Engineer: The binder covers a surface of strands and flanking loops on EspG, an ESX secretion-associated protein from Actinomycetes.

Target: MVSRFDFTLGSVEAVVVGRALGVDVRVFPLRISHTTVDPLRFARLALRVHEDLQDRGLSTRGELDPGVRTAFELLGDHRVTVTASGTDSRAGDLALHAATDGAQALVIRQAPGEDRLWFSLFPDEELVPRVAGSLTPADPAPGTPLSVSRREDERPRSALAALRQAEEEFDEEETEAFGSLQVTTVVRSRRPARARAVSEEDRLDEVLAAPRRGGGYFTAHGRGRHGERRSAIPVTWLDTEDGRYLVSTRTDATGTITATYAPAGFPAVAEAVRDMIAAVY

Starting binder: SMEELIRELYEELKKLALKDPELANQIADIVEEISFSDSEEAEELVEELLDKAKEIIKAGPDEIEELKKEANEILDKAKELIIKEKREAERKSQ

Folding the sequences together gives this model.
Amino acid sequence: MVSRFDFTLGSVEAVVVGRALGVDVRVFPLRISHTTVDPLRFARLALRVHEDLQDRGLSTRGELDPGVRTAFELLGDHRVTVTASGTDSRAGDLALHAATDGAQALVIRQAPGEDRLWFSLFPDEELVPRVAGSLTPADPAPGTPLSVSRREDERPRSALAALRQAEEEFDEEETEAFGSLQVTTVVRSRRPARARAVSEEDRLDEVLAAPRRGGGYFTAHGRGRHGERRSAIPVTWLDTEDGRYLVSTRTDATGTITATYAPAGFPAVAEAVRDMIAAVY
Amino acid sequence: SMEELIRELYEELKKLALKDPELANQIADIVEEISFSDSEEAEELVEELLDKAKEIIKAGPDEIEELKKEANEILDKAKELIIKEKREAERKSQ
């Protein structure tokens, strides 16, 4: 078992190695657009790639280094994937794909503006801090989490249309009169709060007005205990000149959408990533 | 194809997250669920979301609220499709 191994490949090299091992390296969010279907051109390309890998010590006597092989095998057969896709005004784009089987983890990071993929193979215990640590460093934004409901009814439905929808659902579920959700067109612009002087909406306006340094989102996928496909709710990050927020939305039982802007330093980002991974195991 | 549309949409979502992180999060959440659909209707909705995201990214102050309203209409249609397909899957598994 290879516990730690780092190497780089260009996108063409990665495709050639992947094809040799029966693994498709073209995974989100990596930008790998070069593929050739011409068998003769591909064979010549593979020979050049093989020579380059041998010169770099990533292949010996026609056999791939065990670390390279393990990395690609994990990419092709794993329990969970995690991605990070984002942009930063100074560092450029972040493109990261991670895979884990619960014992080992692989991170593939694509360099902005270059045809270079950075592969890192390491024990699974390091996955969360490495994914969270891939973001450009940023302090948490000041303050406490903000939670606001949508101010305006974004749907074109009138109160009458909402009532018709509720009637149709009620007719289907009359034996569960208790199961009918209250349908309302009320836009909840603020929670009934204890005596607060400044609304969360005013604080949100300050967040939305702050200049952006970057942002992006995490995704996670896995196969469940019985092989079912599972996805985590994506987590969005927003970097302002005042610091980093994690942004999420949820819909409550009444259909109201609530957004939460949570100041987030490294520990909070790591916790969010950890929770996403746990949700798809 | 659906896979190509989803990849392109996720690329636009990076830009959208800077301008409207709530909408970006809502679109990402819906795309995560609708990506499992094989239907042409699902593919059309993803394409509509992609086009709308591109428009919102470029929008000025005078246009942006109407465009967001249109985006939310598309999201509602996608939510309805997901619910419909889940109900059909449950009936088949019974």

Analyst: The binder meets that surface mainly through its first two helices. Every structure and binding effect here is computed, not measured.

Engineer: The starting design is the running best. Which direction does binding move with L18→F + N25→V?

Analyst: Sharply downward, in the prediction, with no reliable pose. Binder L18 rests on target T87, G214 and G215, while binder N25 hydrogen-bonds to target P234, T236 and T249. Phenylalanine may crowd the first site, and valine lacks the amide for the second.

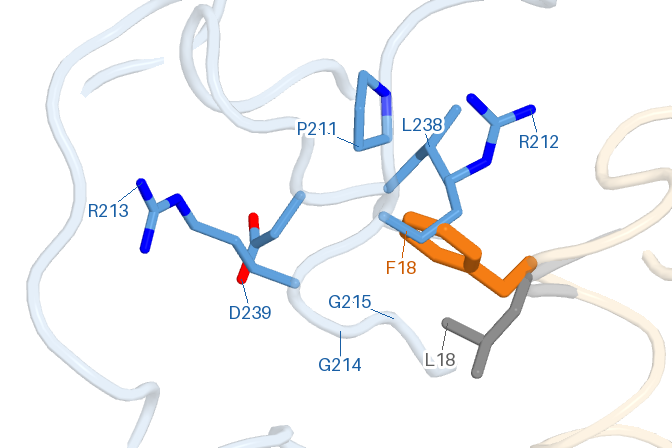
L18→F overlaid on the earlier pose near target R212, G214 and G215, with the old side chain gray, the new orange and target residues blue. Here and below, any dashes link polar atoms that lie close in one sampled model; the text follows the consensus of the predictions, so the two can differ.

Engineer: Is binding worse or better with Q26→K + E32→A?

Analyst: Predicted to be far worse, without a trustworthy pose. Binder Q26 lies against target T249 and I257, and binder E32 hydrogen-bonds to target H221. The added charge or the lost bond could be responsible.

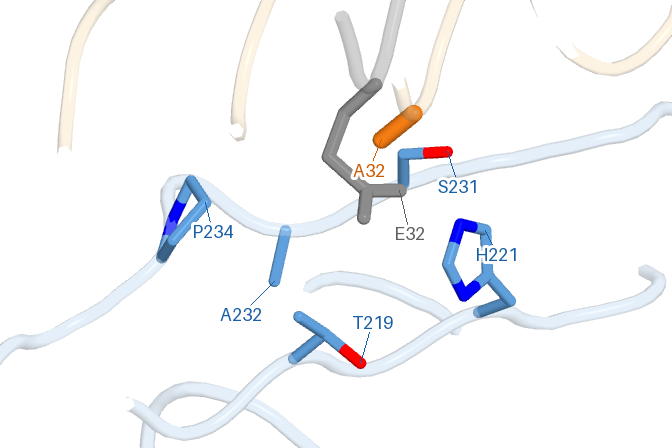
E32→A beside target T219, H221 and P234.

Engineer: If the binder carried D76→E, would binding get stronger?

Analyst: No, it is expected to weaken, and the pose becomes uncertain. Binder D76, in the fourth helix, has no steady target contact, so the contacts don't explain this.

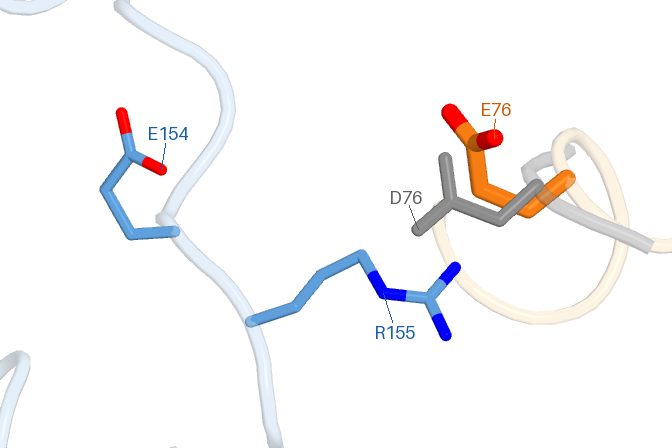
D76→E near target E154 and R155.

Engineer: Characterise the effect of E11→H + F36→S.

Analyst: Unfavourable: modelled binding suffers. Binder H11 touches target F28 and P29 and hydrogen-bonds to R31, but gives up glutamate's salt bridge to that arginine. In the binder's loop, S36 loses phenylalanine's contact with target R229. Either loss could matter.

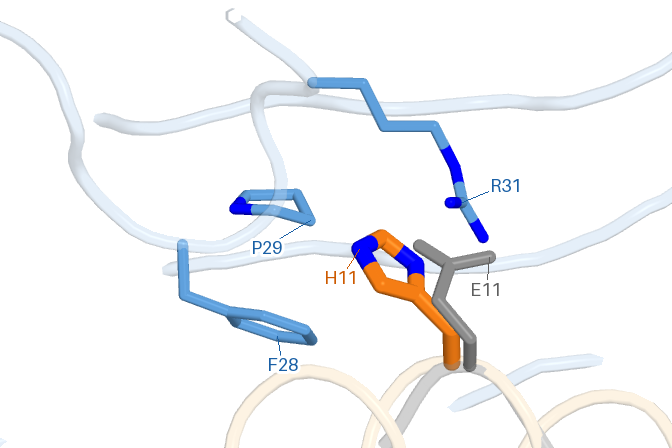
E11→H beside target F28, P29 and R31.

Engineer: I'm tempted to drop Q26→H + E32→D. Would I miss a better binder?

Analyst: No, predicted binding is about the same. Binder H26 keeps target I257 but loses T249. The shorter D32 still touches target H221, without the hydrogen bond or the T219 contact, so those seem dispensable here.

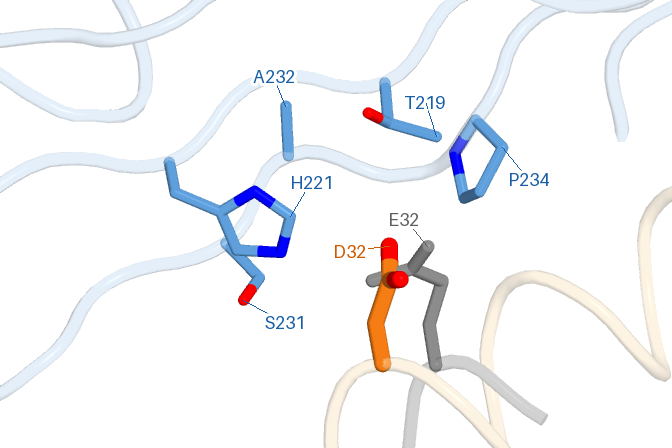
E32→D beside target T219, H221 and S231.

Engineer: Tell me whether L18→D + D76→Y binds better or worse than the running best.

Analyst: Much worse, as computed, with no dependable pose. Aspartate may be costly where leucine covers the target's glycines, since burying a charge strips away its water. The change at binder position 76 could also contribute.

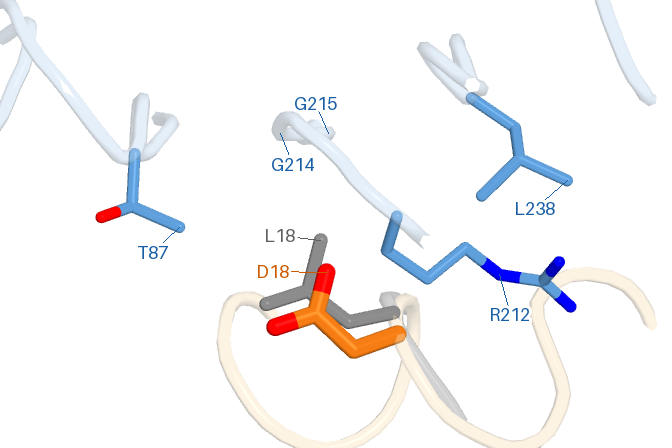
L18→D overlaid on the earlier pose near target T87, G214 and G215.

Engineer: Which way does binding move with L18→E?

Analyst: Steeply downward in the model, and no convincing pose emerges. This change stands alone, suggesting that an acid cannot replace leucine's nonpolar contact, even with target R212 nearby.

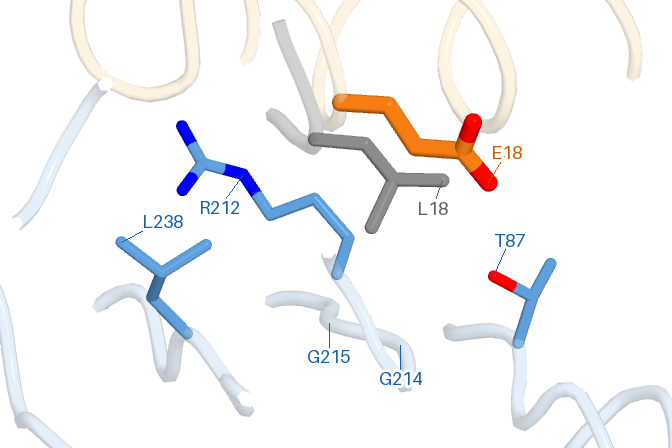
L18→E beside target T87, R212 and G214.

Engineer: Is binding worse or better with N25→L + F36→M?

Analyst: Far worse, by prediction, and the placement is uncertain. Leucine cannot make binder N25's side-chain hydrogen bonds, echoing the valine candidate. But methionine also replaces the ring against target R229, so the cause is not isolated.

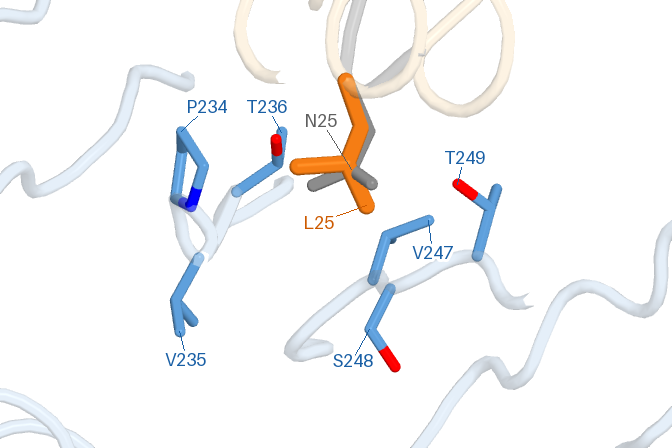
N25→L overlaid on the earlier pose near target P234, T236 and T249.

Engineer: With E11→Q, would binding get stronger?

Analyst: No, it is predicted to weaken greatly, with no settled pose. Glutamine keeps the shape but loses the charge. The salt bridge to target R31 apparently outweighs any repulsion from nearby target D93, which also fits the histidine candidate.

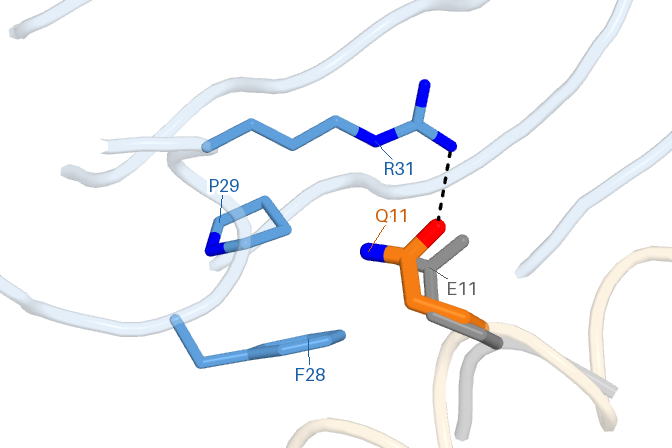
E11→Q beside target F28, P29 and R31.

Engineer: Characterise the effect of K14→A.

Analyst: Very unfavourable: computed binding drops and the pose is unreliable. Binder K14 stretches over target S85 and G86 and forms a salt bridge with D93. Alanine offers neither the reach nor the charge, which probably explains the drop.

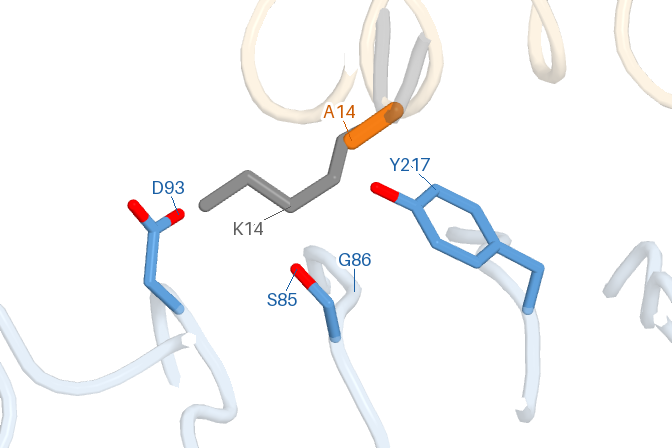
K14→A overlaid on the earlier pose near target S85, G86 and D93.

Engineer: Would dropping L18→Y mean missing a better binder?

Analyst: No, expected binding declines heavily, with no credible pose. Target G214 and G215 have no side chains, so leucine sits close to the backbone, where a bulky ring may not fit.

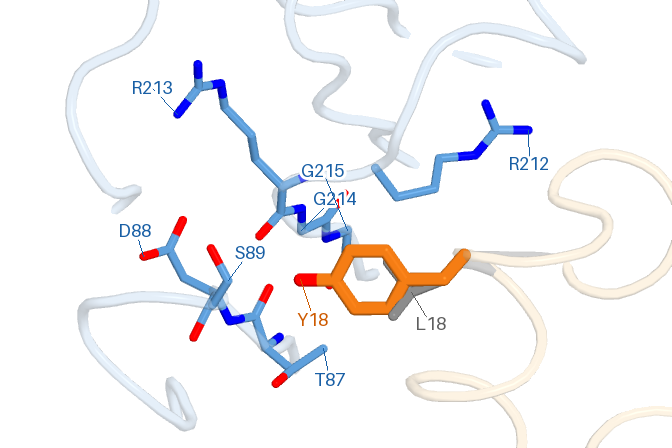
L18→Y overlaid on the earlier pose near target T87, G214 and G215.

Engineer: Tell me how R7→Q + L18→F compares with the running best.

Analyst: Much worse in the prediction, again without a firm pose. Binder R7 hydrogen-bonds to the backbone of target R26, which glutamine may not reach. Ring crowding at binder position 18 is also plausible, so arginine's importance stays open.

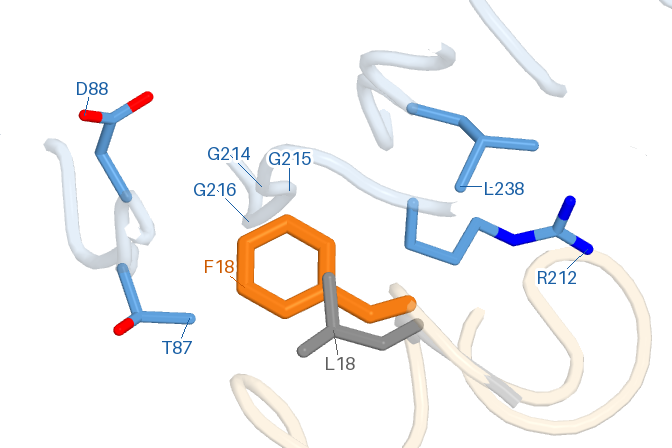
L18→F overlaid on the earlier pose near target T87, G214 and G215.

Engineer: Which direction does binding move with Q26→M + D29→R?

Analyst: Strongly upward, as modelled, making this the running best. Binder M26 keeps glutamine's neighbours, target T249 and I257, and its nonpolar chain may suit them better. Binder R29 trades target P234 for I233 and hydrogen-bonds to the T249 backbone. Either change could drive the gain.

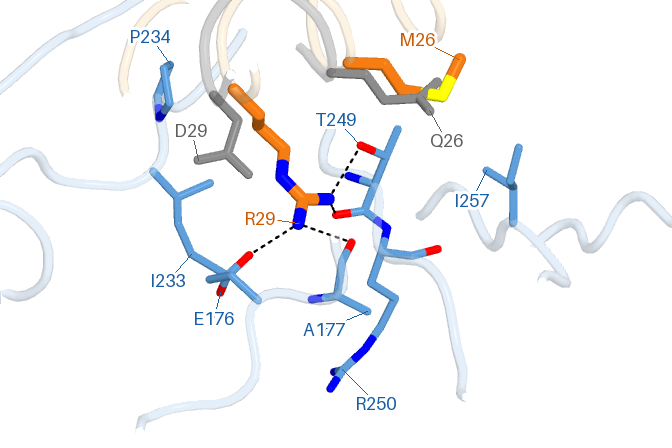
Q26→M + D29→R among target I233, P234, T249 and I257.

Engineer: Is binding worse or better with R29→D + E32→Q?

Analyst: Better, by prediction, so this becomes the running best, with M26 retained. The restored D29 returns to target P234, suggesting arginine is not essential. Binder Q32 exchanges glutamate's hydrogen bonds to target H221 and S231 for one to the A232 backbone, while still touching both. An amide can donate hydrogen bonds as well as accept them, which may help.

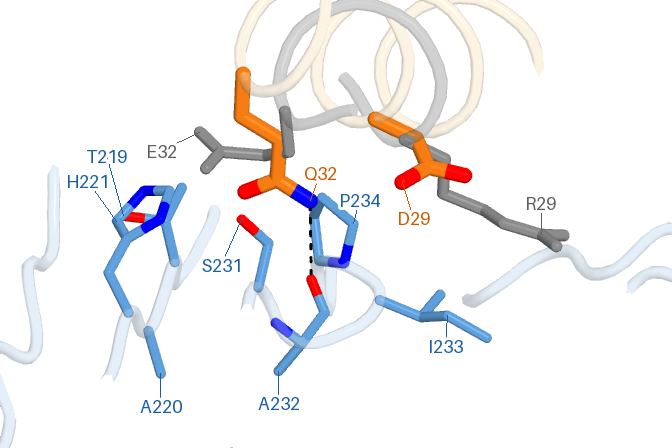
R29→D + E32→Q among target H221, S231, A232 and P234.

Engineer: If the binder carried A17→L, would binding get stronger?

Analyst: Yes, it is expected to, and L17 joins the running best. Alanine only grazes target G216, T236 and L238, whereas leucine settles against G215, G216, Y217 and T236, probably filling spare space. The pose shifts too: binder L13 takes over from Y10 in a backbone hydrogen bond with target Y217, and binder R7 leaves target R26 for F28.

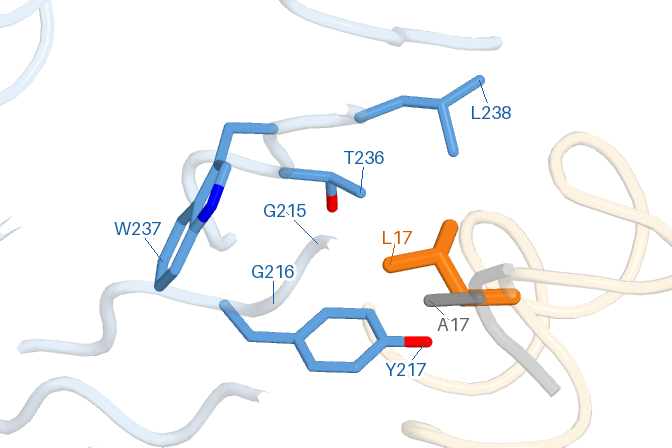
A17→L beside target G215, G216, Y217 and T236.

Engineer: Characterise the effect of E22→F + Q32→H.

Analyst: Unfavourable: predicted binding falls. Binder F22 gains contact with target V148 and I257 but forfeits glutamate's salt bridge to R150 and hydrogen bond to Y261. Binder H32 bonds to target S231 and A232 but loses H221, as does binder F36. The new packing may not repay those losses.

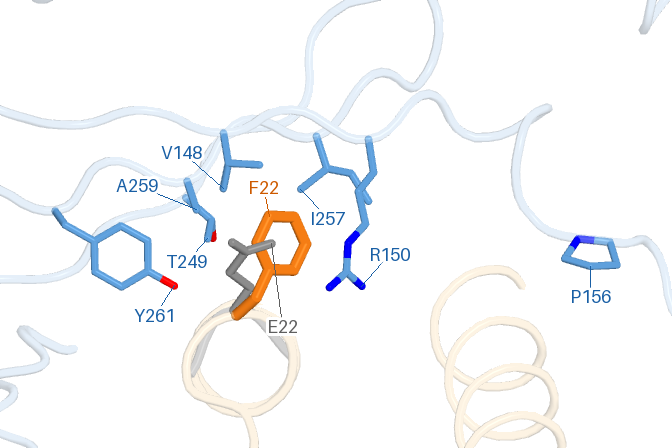
E22→F beside target V148, R150, I257 and Y261.

Engineer: Which design is best overall?

Analyst: The one carrying A17→L + Q26→M + E32→Q, predicted to bind far better than the start, with a confidently modelled interface.

Final binder: SMEELIRELYEELKKLLLKDPELANMIADIVQEISFSDSEEAEELVEELLDKAKEIIKAGPDEIEELKKEANEILDKAKELIIKEKREAERKSQ

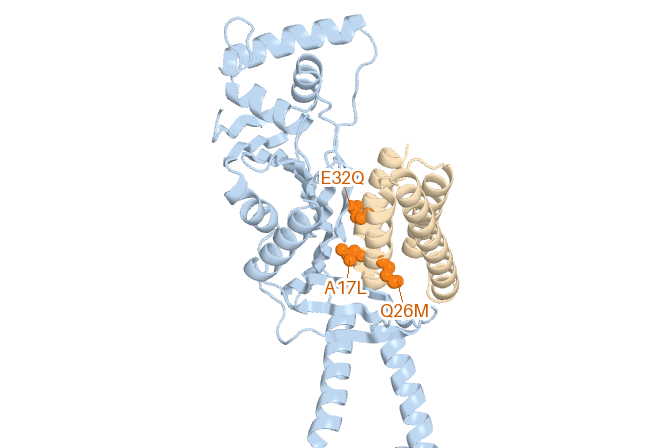
The whole final complex, with the target pale blue, the binder pale orange and side chains that differ from the start as orange spheres.

Engineer: What does this target want from a binder?

Analyst: On the binder's first helix, the predictions favour leucines at 17 and 18 over the target's G214–G216 stretch, an acid at 11 for target R31, and lysine at 14 for target D93. Single changes support all four. Binder Y10 and L13, both unvaried, cover target Y217.

From paired changes, and so less certainly, they favour an acid at binder position 22 for target R150 and Y261, asparagine at 25 for T236 and T249, methionine at 26 against I257, glutamine at 32 near H221, and phenylalanine at 36 against R229.

They argue against acids or aromatic rings at binder position 18, removing the charge at 11 or 14, and probably nonpolar residues at 25.